Substitutions in a minibinder against an Rha family transcriptional regulator

The target was the Rha family transcriptional regulator from Aquitalea sp. USM4.

Target sequence: MEPIDKAISLAGNPTRLAKLVGLSQPTVRAWKLREKRIEADNVLKVSAALGYQVTPHELRPDIYPFETDAIPHEFREVLKEGK

Starting binder sequence: QKFSSKERAKINQIAVEMADKYGALDPYFIAALFLKVVKSSDSVKEAEKLIEKLVKERAKELNQ

All structures and binding outcomes described here were predicted by computation, and none was measured.

(1) Q13M, in the binder's first helix, came out level with the starting design in the prediction. Gln13 had only grazed target Ser9 and Leu10, and methionine did the same while also brushing target Gly12. The more hydrophobic side chain found no substantial packing, and the starting design remained the incumbent.

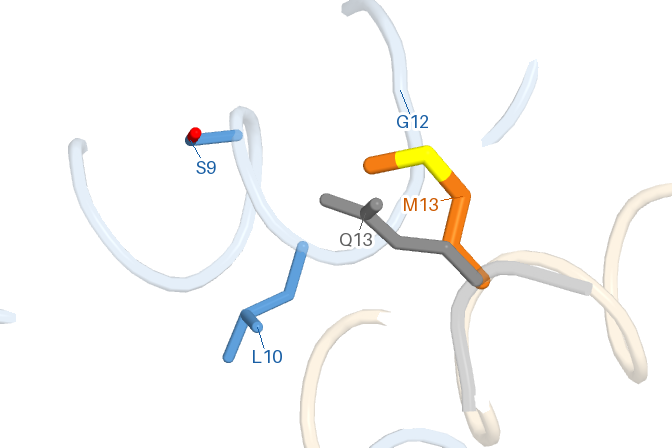
Q13M is shown with the old side chain in gray, the new one in orange, and target Ser9, Leu10 and Gly12 in blue. In every panel, a dashed line is a polar contact in that particular model; the description keeps to bonds found in a majority of the models.

(2) S5T, also in the first helix, left predicted binding about the same. The backbone of Ser5 had hydrogen-bonded to target Glu81, whereas Thr5 made only marginal contact with target Gln53. That bond appeared dispensable, and the substitution was not kept.

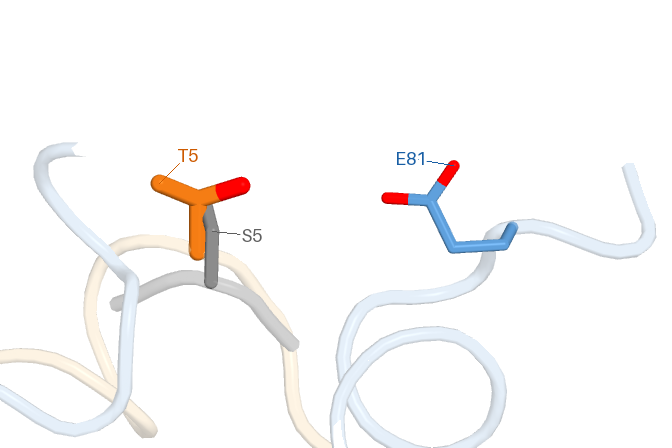
S5T is shown beside target Glu81.

(3) Q1N/D26A came out behind the incumbent in the prediction. At the binder's N-terminus, Gln1 had packed against target Glu81, while the shorter Asn1 hydrogen-bonded to the backbone of target Val78. Binder loop residue 26 only skimmed target Leu20, whether aspartate or alanine. Either the altered terminal contact or a change in the loop could have been responsible, since neither substitution was tested alone.

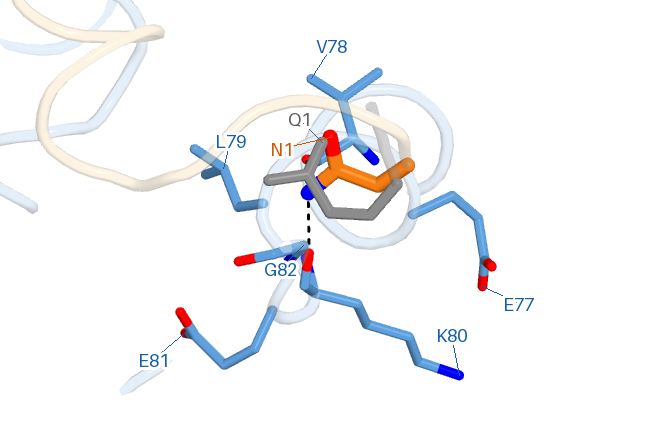
Q1N is shown with the target stretch from Glu77 to Gly82.

(4) The E17Y candidate was expected to bind about as well as the incumbent and was set aside. Glu17, in the first helix, had formed a salt bridge with target Arg16, which the uncharged tyrosine scarcely reached. This particular charge pair therefore seemed to contribute little.

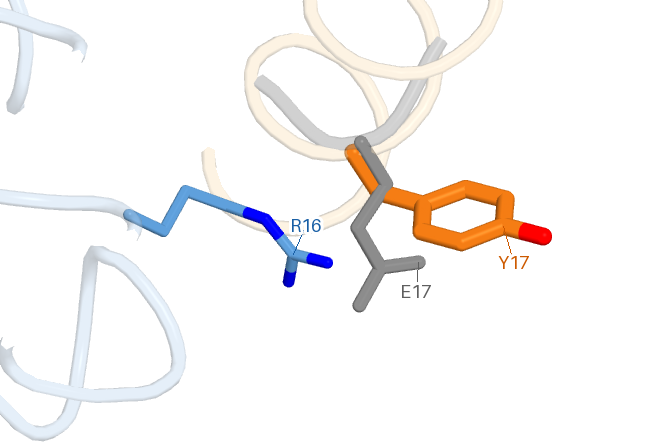
E17Y is shown next to target Arg16.

(5) R8K made no appreciable difference to the prediction, and the incumbent stood. From the first helix, Arg8 had packed against target Leu79, hydrogen-bonded to its backbone and formed a salt bridge with target Glu81. Lysine kept the positive charge but replaced these contacts with a hydrogen bond to the backbone of target Val78, suggesting that the arginine's exact network was not required.

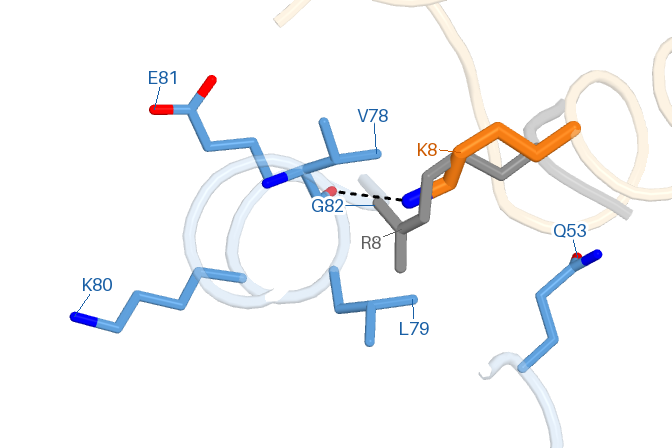
R8K is shown with target Gln53 and Val78 through Gly82.

(6) With S4I, the candidate was expected to be a much weaker binder. Ser4 lay in the loop just before the first helix and had little contact with target Glu81. The variant could not be placed reliably on the target, so its contacts offered no explanation. Serine often caps the start of a helix, and losing such a role was one possible cause.

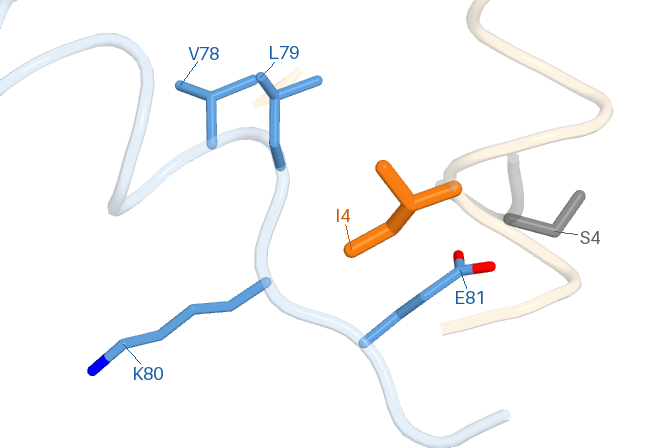
S4I is laid onto the earlier design's pose, with target Val78, Leu79, Lys80 and Glu81.

(7) S4L fell far behind the incumbent in the prediction. Again, the faint contact with target Glu81 gave way to a complex with no dependable arrangement. Because leucine lacks isoleucine's beta branch, branching alone could not explain both results. Added hydrophobic bulk or loss of the serine hydroxyl was more plausible.

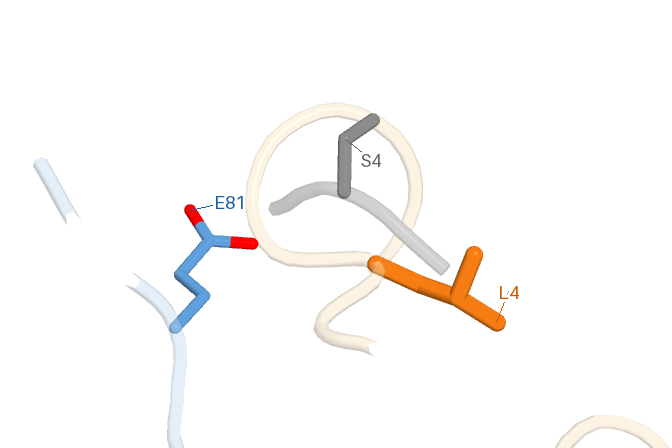
S4L is overlaid on the earlier design's pose near target Glu81.

(8) L25K yielded a candidate expected to be a far weaker binder. Leu25, in the loop between the first two helices, had rested against target Lys19 and Leu20, and with lysine there the binding mode became uncertain. The substitution probably removed useful nonpolar packing while bringing a positive charge close to target Lys19 and Arg16.

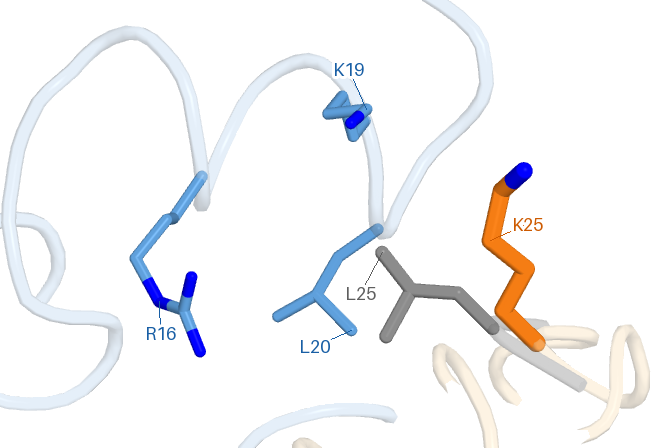
L25K is shown with target Arg16, Lys19 and Leu20.

(9) I30M, in the second helix, came out ahead in the prediction and became the incumbent. Ile30 had packed against target Ala49, and Met30 retained that contact while extending to target Leu20. Elsewhere, binder Val16 gained packing with target Ala11, as did binder Asp20 with target Arg16. The hydrogen bond from binder Asn12 to the target Ala49 backbone was lost, along with the salt bridge from binder Glu17 to target Arg16. The reach of a longer, unbranched side chain was a likely source of the gain.

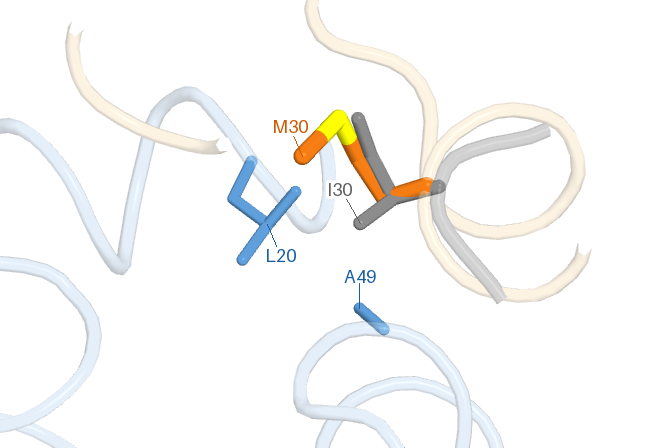
I30M is shown with target Leu20 and Ala49.

(10) P27L was expected to give a weaker binder than the new incumbent. Pro27, at the start of the second helix, had packed against target Lys45. Leucine kept that contact, added packing with target Ala48 and Ala49, and made a backbone-to-backbone hydrogen bond with target Leu20, while binder Met30 lost touch with target Ala49. The richer contacts did not explain the decline; proline's rigidity may have helped to position the helix.

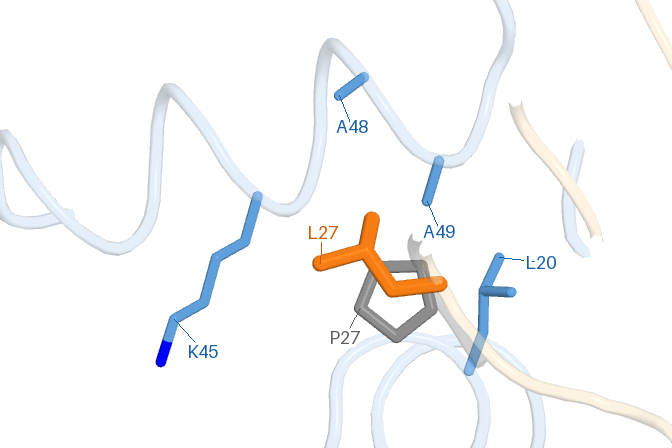
P27L is shown among target Leu20, Lys45, Ala48 and Ala49.

(11) Q13R finished even with the incumbent in the prediction and was not adopted. In this background, both glutamine and arginine hydrogen-bonded to the backbone of target Ser9, while packing shifted from target Leu10 to Gly12. Binder Asn12 also gained a hydrogen bond to the target Leu10 backbone, without evident net benefit.

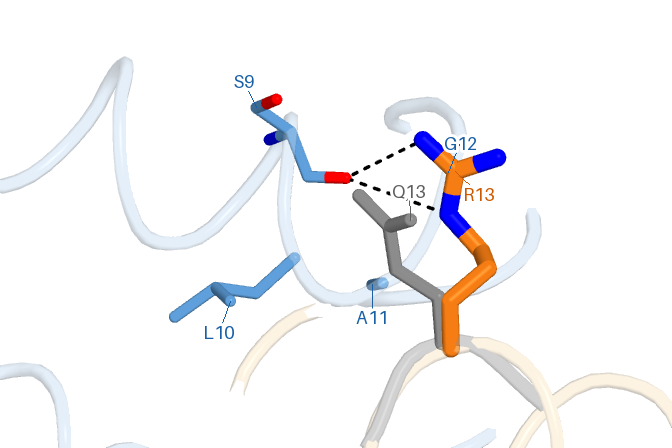
Q13R is shown alongside target Ser9, Leu10, Ala11 and Gly12.

(12) R8L left the expected binding strength essentially unchanged, so arginine stayed. In the incumbent, Arg8 simply packed against target Leu79, and leucine did likewise. Together with the lysine result, this suggested that the position tolerated varied side chains and did not need a charge.

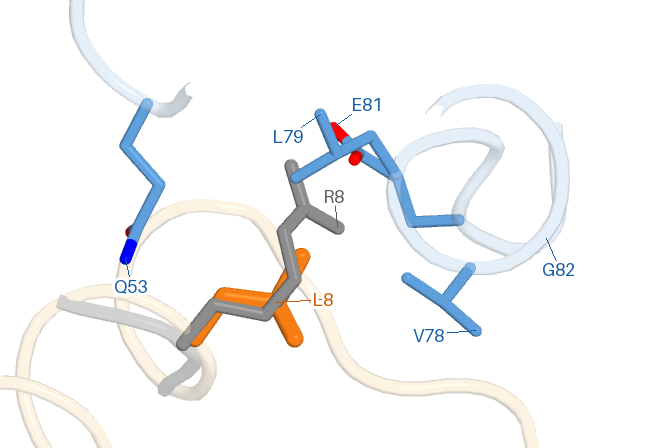
R8L is shown with target Gln53, Val78, Leu79, Glu81 and Gly82.

(13) S5N came out neither ahead nor behind in the prediction. Ser5 had by now only glancing contacts with target Gln53 and Gly82. Asn5 packed against target Glu81 and hydrogen-bonded to it, and binder Arg8 regained its bond to the target Leu79 backbone. Such polar contacts may only have repaid the cost of displacing water, and the substitution was not carried forward.

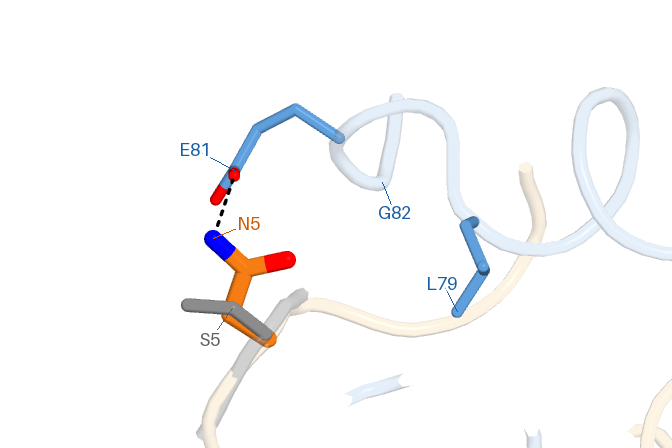
S5N is shown near target Leu79, Glu81 and Gly82.

(14) The M30Q candidate roughly matched the incumbent in the prediction, and methionine was retained. Glutamine packed against the same target residues, Leu20 and Ala49, and binder Arg8 gained a hydrogen bond to the target Leu79 backbone. Length and flexibility thus appeared to matter more than hydrophobicity at binder position 30.

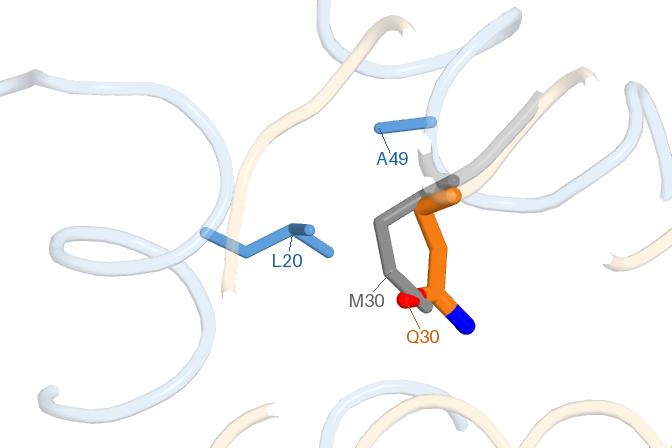
M30Q is shown beside target Leu20 and Ala49.

(15) Q1S/E61R was expected to be a stronger binder, and both substitutions entered the incumbent. Where Gln1 had packed against target Glu81, Ser1 formed backbone-to-backbone hydrogen bonds with target Val78 and Gly82. It also packed against target Val78, made a further hydrogen bond to that residue's backbone, and bonded through its own backbone to target Glu81. Binder residue 61, in the third helix, had no persistent target contact before or after. The small serine plausibly let the terminus settle closer, although its effect was not separated from that of Arg61.

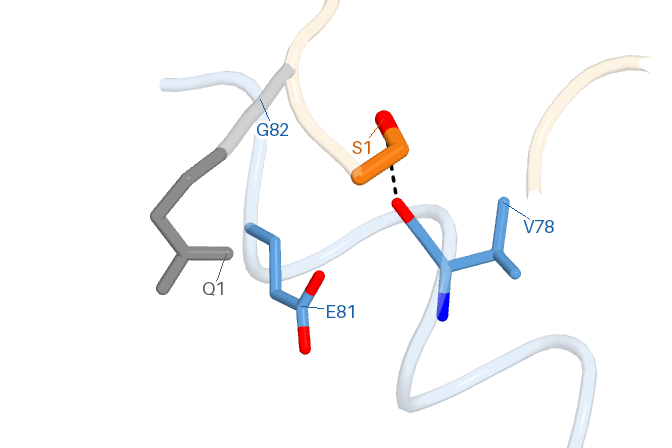
Q1S is shown with the old binder laid onto the new pose, beside target Val78, Glu81 and Gly82.

(16) N12M, in the first helix, came out far ahead in the prediction and was kept. Asn12 had hydrogen-bonded to the backbone of target Leu10 and packed against target Leu50. Methionine gave up the bond and packed against both leucines. Binder Met30 lost its contact with target Ala49, as did binder Ala31 with target Ala48. A flexible nonpolar chain probably suited the two leucines well enough to outweigh these losses.

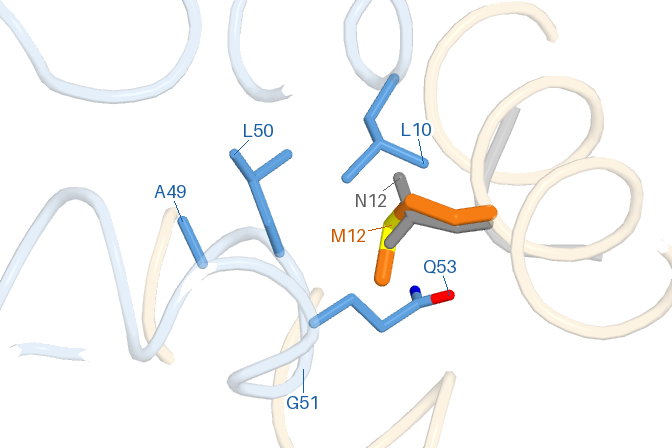
N12M is shown with target Leu10, Ala49, Leu50, Gly51 and Gln53.

The best design overall carried Q1S/N12M/I30M/E61R. It was expected to be a much stronger binder than the starting design, and its interface was modelled with confidence.

Final binder sequence: SKFSSKERAKIMQIAVEMADKYGALDPYFMAALFLKVVKSSDSVKEAEKLIEKLVKERAKRLNQ

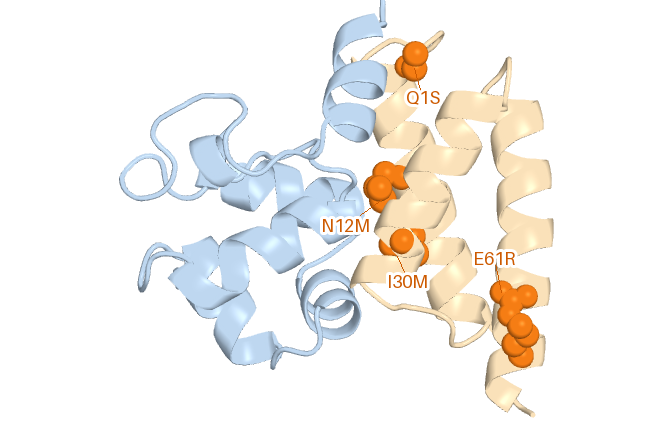
The whole final complex is shown with the target in pale blue, the binder in pale orange and the side chains that differ from the start as orange spheres.

For this target, the predictions favored side chains that reached its leucines. The clearest preference was for methionine at binder position 12, against target Leu10 and Leu50. Target Leu20 was best served by leucine at binder position 25 and a long, unbranched residue, methionine or glutamine, at position 30. Serine at binder position 1, bonded to the target's C-terminal backbone, was favored in combination with Arg61. Other parts of the modelled interface were never varied: binder Asp20 paired with target Arg16 and Lys19, and binder Phe34, Leu35, Val38 and Lys39 covered the surface around target Phe75 and Val78.

Binder positions 5, 8, 13 and 17 tolerated the substitutions tried, and gaining or losing polar contacts there changed little. The predictions favored keeping binder Ser4 and Pro27, and avoiding bulky aliphatic residues at position 4, lysine at position 25, leucine at position 27 and the Q1N/D26A pair.